# Substitutions in a minibinder against ribosomal RNA large subunit methyltransferase H

The target is ribosomal RNA large subunit methyltransferase H from a Gammaproteobacteria bacterium.

Target sequence: MHIRLIIVGDQGPIWVQTVFKSYIQRLPPQWGFKCKIIKGEKQTKNRNSKSIIDLEGKKILAEVKKTEEIIILDESGAEFTSLELSEKLNNWQLSGRNLCFIIGGPNGLSEACFKRANFCWSLSKLTLPHIFVRIIFIEQLYRIYTLNSGHPYHRN

Starting binder sequence: QSDQEQARELRAILERQLRKAQRQLAAVEARMAASGGPSREERRERRSLRVTIRSLEELIRQVRELSQ

The predicted pose of the binder on its target:
């Protein structure tokens, strides 16, 4: 099982990049974790939010593979305990499918993205600032790895 | 918004989640004590909450250190 993340946005400030990278480096190598950042569309006088969302959606859908399990991170999705997520991760591993997680731009994701998605996951009922979503996601992904593996959560 | 302001905002979100997890752990431990012995489900829940608390504490520390 390989796992990748697609983010519509930018790299963020250096401290965000450092925290994010530190968790990526702690993930199991066999996941082959990769992150792709798709530059978001800029809002202009001649371009509304729906047009931006649709353009970003087309870019996302051009990146995903037909064989991937697609999980979008959106506040409208289902919330899960760490134990429930751990069980989902085990089931995905047993299926042998590769995973692709999606973080949309600040305005959200297109209807086409939701239609393609196999699953929607809400990290929090509270609206999270867009730049923090990647940090909360990657920490939770590492956390469920440690629960599944029996690995003690370490600073190493 | 400055890096320090963003880091404080993230820390506030994480600290709220930490306090929630700490309350949940205390509740599970109280139920386990009242029942006279832990079930398999209760032990899994307690372990998950302990991992969650340690994970949030580590992330909060990292954010604080890197953002000054």
């Amino acid at each position: 099982m390989h796992i990748r993340l697609i983010i519509v946005g930018d790299q963020g400030p250096i401290w965000v990049q450092t925290v994010f990278k530190s968790y990526i480096q702690r993930l199991p190598p066999q996941w082959g974790f990769k992150c792709k950042i798709i530059k978001g569309e800029k809002q202009t006088k001649n371009r509304n939010s729906k047009s931006i969302i649709d353009l970003e959606g087309k870019k996302i859908l051009a990146e995903v593979k037909k064989t991937e399990e697609i999980i979008i991170l959106d506040e409208s999705g289902a919330e899960f305990t760490s134990l429930e997520l751990s069980e989902k991760l085990n089931n995905w591993q047993l299926s042998g499918r590769n995973l692709c997680f999606i973080i949309g731009g600040p305005n959200g994701l297109s209807e086409a993205c939701f239609k393609r998605a196999n699953f929607c996951w809400s990290l929090s009922k509270l609206t999270l600032p867009h730049i923090f979503v990647r940090i909360i996601f990657i920490e939770q992904l590492y956390r469920i790895y440690t629960l599944n593996s029996g690995h003690p959560y370490h600073r190493n | 918004q400055s890096d320090q302001e963003q880091a404080r905002e993230l820390r506030a979100i994480l600290e709220r989640q930490l306090r929630k997890a700490q309350r949940q752990l205390a509740a599970v431990e109280a139920r386990m004590a009242a029942s006279g012995g832990p079930s398999r489900e209760e032990r899994r829940e307690r372990r998950s909450l302990r991992v969650t608390i340690r994970s949030l504490e580590e992330l909060i520390r990292q954010v604080r250190e890197l953002s000054q």

All structures and binding outcomes here are computed predictions, not measurements.

## Trial 1: T52F

T52F ranks far worse than the starting design, which remains the template. Thr52, on the binder's second helix, packs against target Arg143, whereas the phenylalanine variant has no reliably modelled complex. A large, rigid ring may not fit where the short threonine sits.

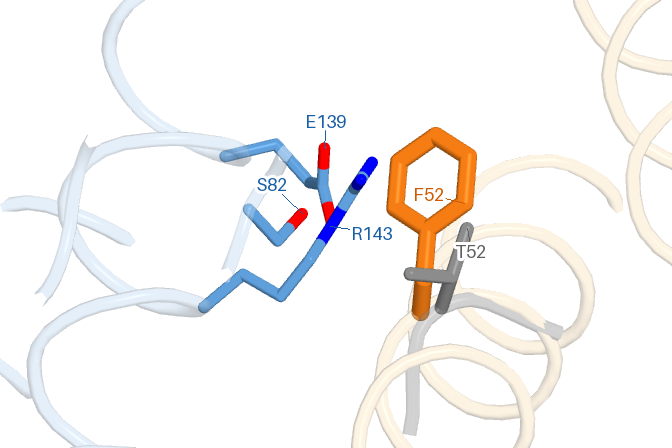
T52F overlaid on the template's pose near target Ser82, Glu139 and Arg143, with the old side chain gray, the new one orange and target residues blue. Dashes in these pictures mark polar contacts in a single prediction; a bond that most other predictions lack is treated as absent in the text.

## Trial 2: Q62Y

Q62Y is predicted to weaken binding greatly and is dropped. Binder Gln62, further along the second helix, hydrogen bonds to target Ser22. With tyrosine, the binder cannot be placed with confidence. Tyrosine can also hydrogen bond, but its bulk and stiffness may prevent a suitable geometry.

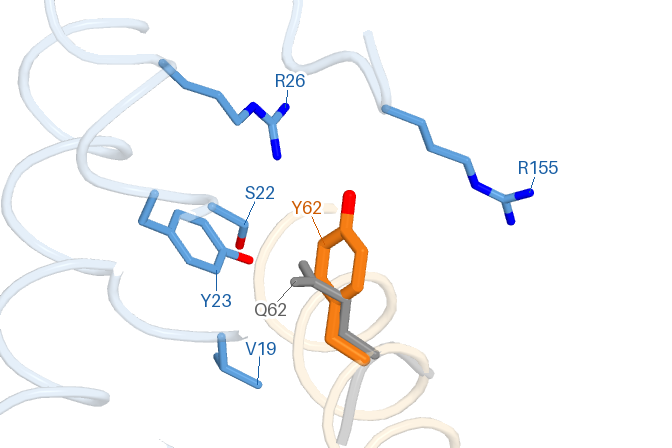
Q62Y overlaid on the template's pose near target Val19, Ser22, Tyr23 and Arg26.

## Trial 3: L10E

With L10E, the modelled interface deteriorates sharply, so the template stands. Leu10, on the binder's first helix, nestles against a hydrophobic patch formed by target Trp15, Phe132, Ile135 and Ile136. Glutamate yields no dependable binding arrangement, plausibly because burying a charge among nonpolar side chains is costly.

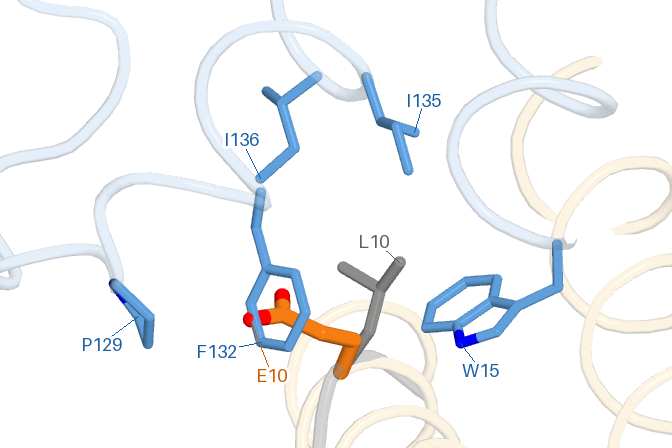
L10E overlaid on the template's pose near target Trp15, Phe132, Ile135 and Ile136.

## Trial 4: S48A

S48A ranks better and becomes the template. Ser48, on the binder's second helix, rests against target Leu83; alanine keeps that contact and adds target Leu147. Removing the hydroxyl probably suits these hydrophobic neighbours, and alanine also favors helical structure.

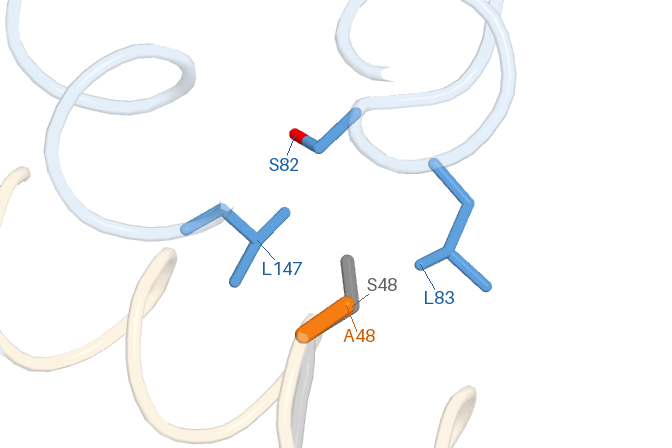
S48A beside target Ser82, Leu83 and Leu147.

## Trial 5: E58D

E58D leaves predicted binding essentially unchanged and is not kept. Glu58, on the binder's second helix, forms a salt bridge with target Arg26, and the shorter aspartate does too. The long, flexible arginine can apparently meet either acid.

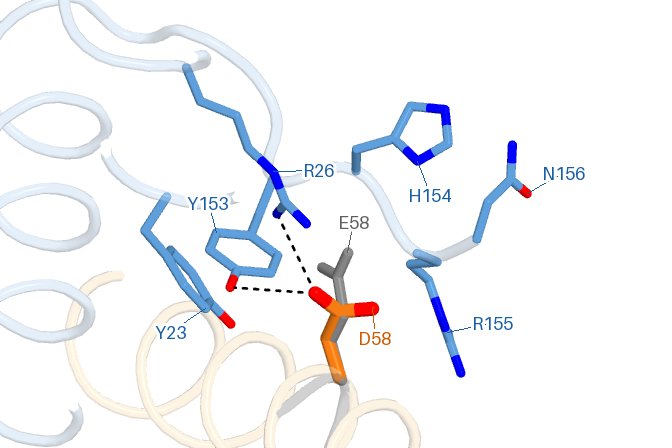
E58D beside target Tyr23 and Arg26.

## Trial 6: I13F

I13F ranks about level with the template, which is retained. Ile13, on the binder's first helix, packs against target Leu128 and Phe132. Phenylalanine keeps Leu128 but exchanges Phe132 for target Ser124 and Ile136. Elsewhere, binder Asp3 gains contact with target Pro13, while binder Glu58 loses its salt bridge to target Arg26. These gains and losses may cancel.

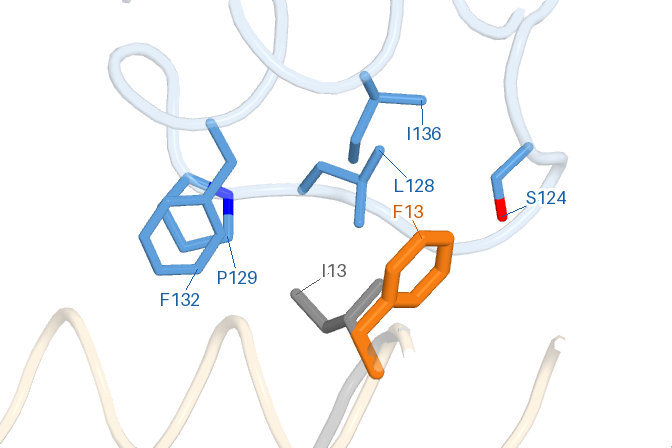
I13F beside target Ser124, Leu128, Phe132 and Ile136.

## Trial 7: L10I

Predicted binding is much weaker with L10I, and leucine stays. Binder Ile10 retains target Phe132 but loses Trp15, Ile135 and Ile136. New contacts from binder Asp3 and Glu9 to target Pro13 and Pro129, respectively, do not compensate. Isoleucine is similarly hydrophobic but branches closer to the backbone, so this patch appears to select for shape as well as nonpolar character.

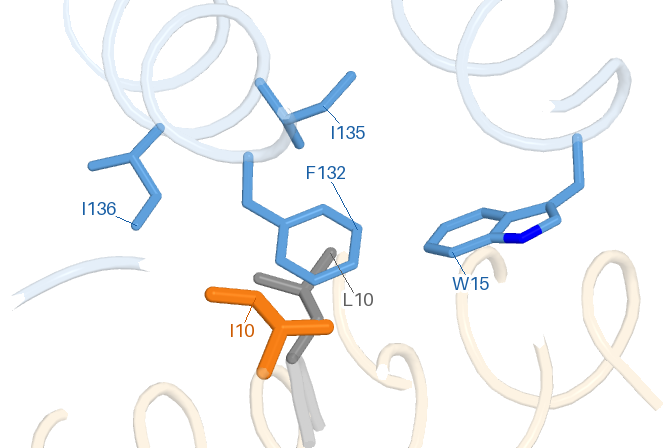
L10I beside target Trp15, Phe132, Ile135 and Ile136.

## Trial 8: R47L

R47L is predicted to strengthen binding and is carried forward alongside S48A. Arg47, on the binder's second helix, hydrogen bonds to the backbone of target Leu147 in the starting design, but in the template it only grazes target Thr146, Leu147 and Gly150. Leucine packs against Leu147, and binder Arg44 gains contact with target Leu83. Compact nonpolar packing probably serves better than a loosely held charged chain.

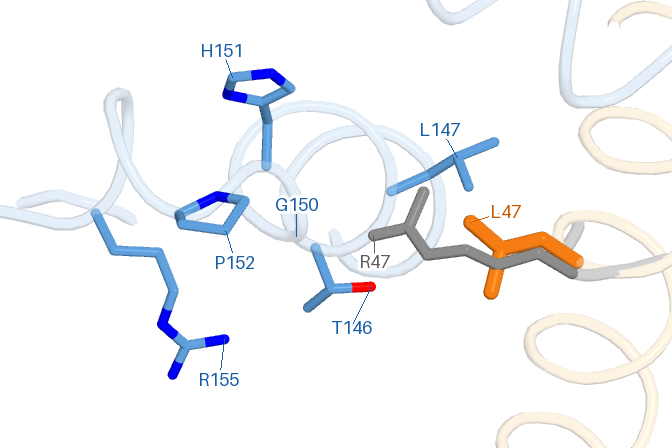
R47L beside target Thr146, Leu147 and Gly150.

## Trial 9: L47Y

L47Y makes no appreciable difference to the ranking, so the template keeps leucine. Binder Tyr47 lies against target Leu147 just as Leu47 does. There seems to be room for a ring, but the extra size finds no new packing partner.

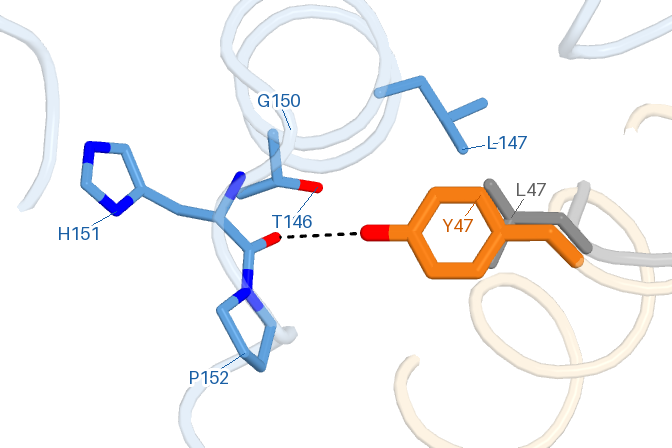
L47Y beside target Thr146, Leu147 and Gly150.

## Trial 10: E58I

E58I ranks worse and is set aside. Binder Glu58 pairs with target Arg26, whereas isoleucine cannot form a salt bridge and only brushes target Tyr23. Since aspartate is tolerated, the lost negative charge is a likely cause, although the level result for I13F suggests that losing this bridge can be offset.

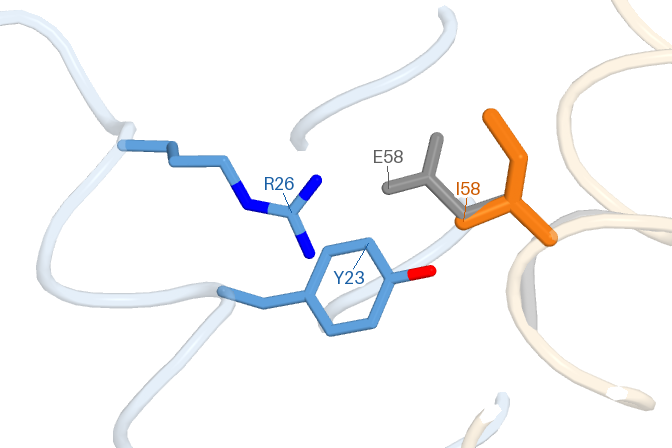
E58I beside target Tyr23 and Arg26.

## Trial 11: E45M

The modelled interface is about as good with E45M as without it, and the substitution is not adopted. On the binder's second helix, both Glu45 and its methionine replacement make only marginal contact with target Leu83. The position is probably too peripheral for added hydrophobicity to help.

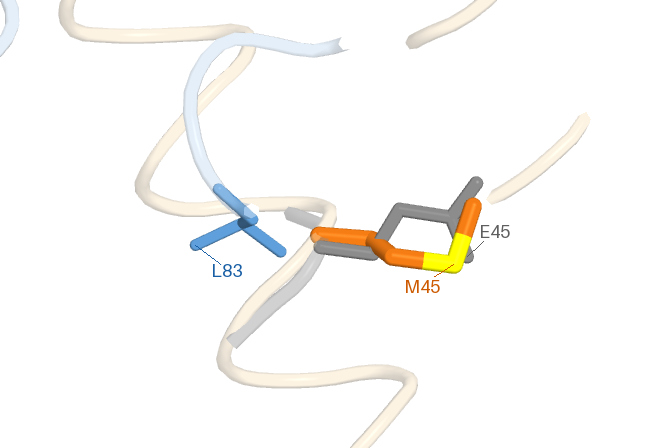
E45M beside target Leu83.

## Trial 12: A48W

A48W ranks far worse, leaving alanine in the template. Binder Ala48 fits against target Leu83 and Leu147, but tryptophan holds only Leu147. Binder Arg44 loses its salt bridge with target Glu87, while binder Val51 gains contacts with target Arg143 and His154. The bulky indole seems to shift this part of the helix out of a close fit.

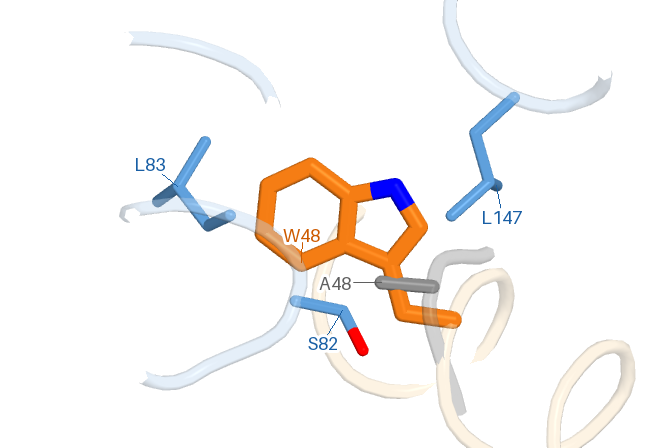
A48W beside target Ser82, Leu83 and Leu147.

## Trial 13: S55R

Predicted binding becomes far weaker with S55R, which is discarded. Ser55, on the binder's second helix, hydrogen bonds to target Glu139; the arginine variant gives no trustworthy model of the complex. Arginine could in principle pair with that glutamate, but it may be too long for the space, and its charge may be unwelcome near target Arg143.

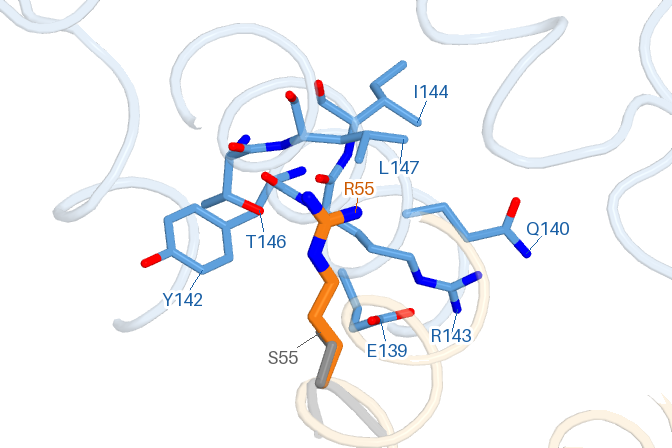
S55R overlaid on the template's pose near target Glu139, Tyr142 and Arg143.

## Trial 14: A7M

The modelled interface improves with A7M, which joins R47L and S48A in the template. On the binder's first helix, both Ala7 and Met7 pack against target Trp15. Binder Gln6 gains a hydrogen bond to that tryptophan, while binder Val63 loses contact with it. The flexible methionine may cover the indole more fully, though the new hydrogen bond could also contribute.

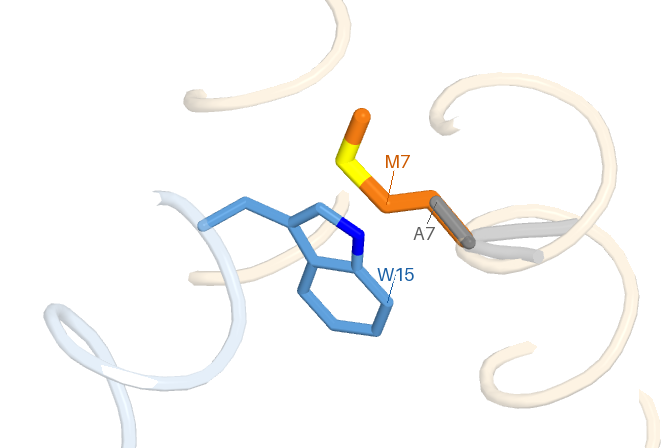
A7M beside target Trp15.

## Trial 15: Q62D

Q62D ranks much the same as the template and is not taken up. Binder Gln62 packs against target Val19 and hydrogen bonds to Ser22; aspartate gives up both for a salt bridge with target Arg26. The exchange appears roughly even, and supports the idea that tyrosine's difficulty here is its bulk rather than loss of the Ser22 bond alone.

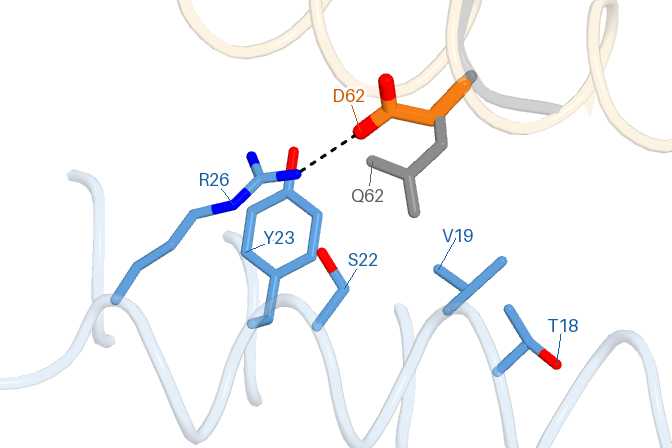
Q62D beside target Val19, Ser22 and Arg26.

## Trial 16: V51L

With V51L, predicted binding holds steady, and valine is retained. Val51, on the binder's second helix, contacts target Tyr153 in the template, whereas leucine contacts target Leu147. One hydrophobic partner replaces another, apparently without net benefit.

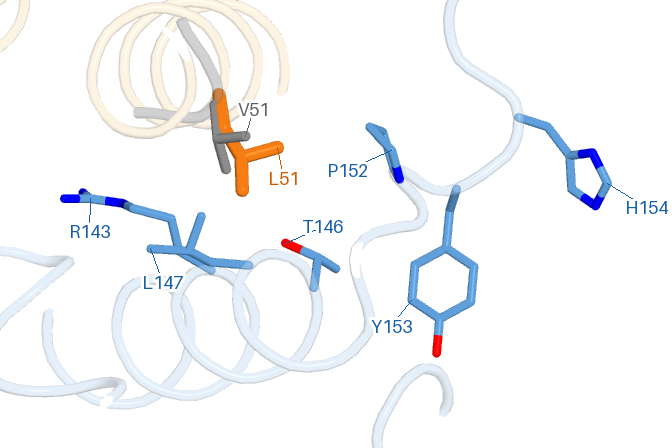
V51L beside target Leu147 and Tyr153.

## Trial 17: L47H

L47H ranks close to the template, which stays unchanged. Binder Leu47 packs against target Leu147, while histidine makes only glancing contact. This tempers the packing explanation for R47L: removing arginine's length or charge may matter more, and the contacts alone do not settle it.

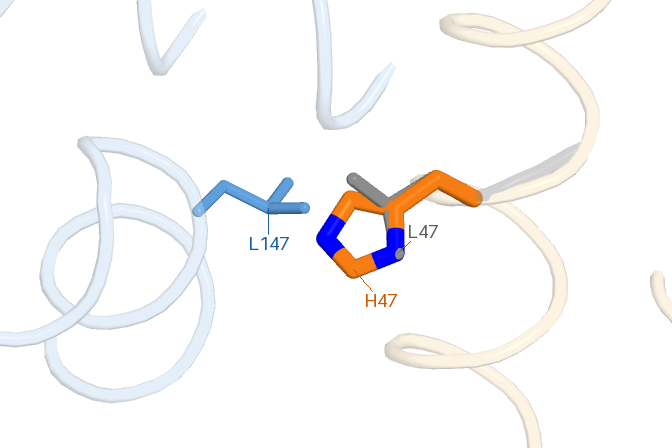
L47H beside target Leu147.

## The final design

The best design carries A7M+R47L+S48A. It ranks far better than the starting design, and its interface is predicted with confidence.

Final binder sequence: QSDQEQMRELRAILERQLRKAQRQLAAVEARMAASGGPSREERRERLALRVTIRSLEELIRQVRELSQ

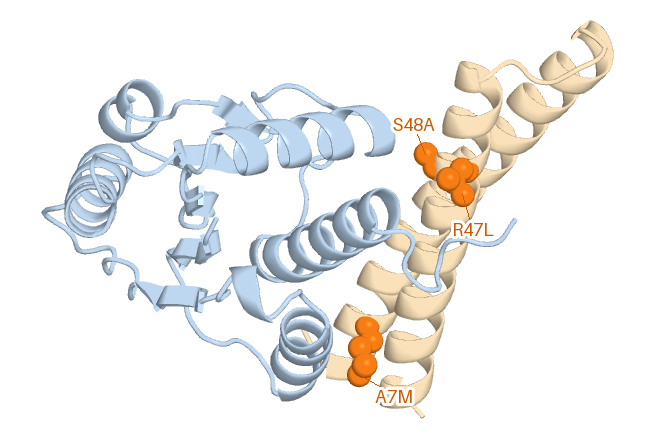
The final complex, with the target pale blue, the binder pale orange and side chains that differ from the start shown as orange spheres.

## What the predictions favor against this target

On the binder's first helix, the predictions favor leucine at position 10, fitted against target Trp15, Phe132, Ile135 and Ile136; both glutamate and isoleucine are heavily penalized. Methionine is preferred to alanine at position 7, beside target Trp15. Position 13 accepts isoleucine or phenylalanine against target Leu128.

On the second helix, they favor small side chains where the fit appears tight: alanine at 48 against target Leu83 and Leu147, threonine at 52 against target Arg143, and serine at 55 bonded to target Glu139. Avoid bulky replacements such as tryptophan, phenylalanine and arginine, respectively. Binder Arg44 also pairs with target Glu87, and binder Leu59 packs against target Tyr23, Ile135 and Glu139, though neither is varied here.

Facing target Arg26, binder position 58 does better with either acid than with isoleucine. Position 62 accepts glutamine or aspartate, but not tyrosine. At 47, leucine is favored over arginine, with tyrosine and histidine comparable to leucine, while positions 45 and 51 are indifferent to the substitutions tried. Overall, the predictions favor well-shaped nonpolar side chains on the hydrophobic patches and retained polar pairings, without added bulk where the binder sits closest.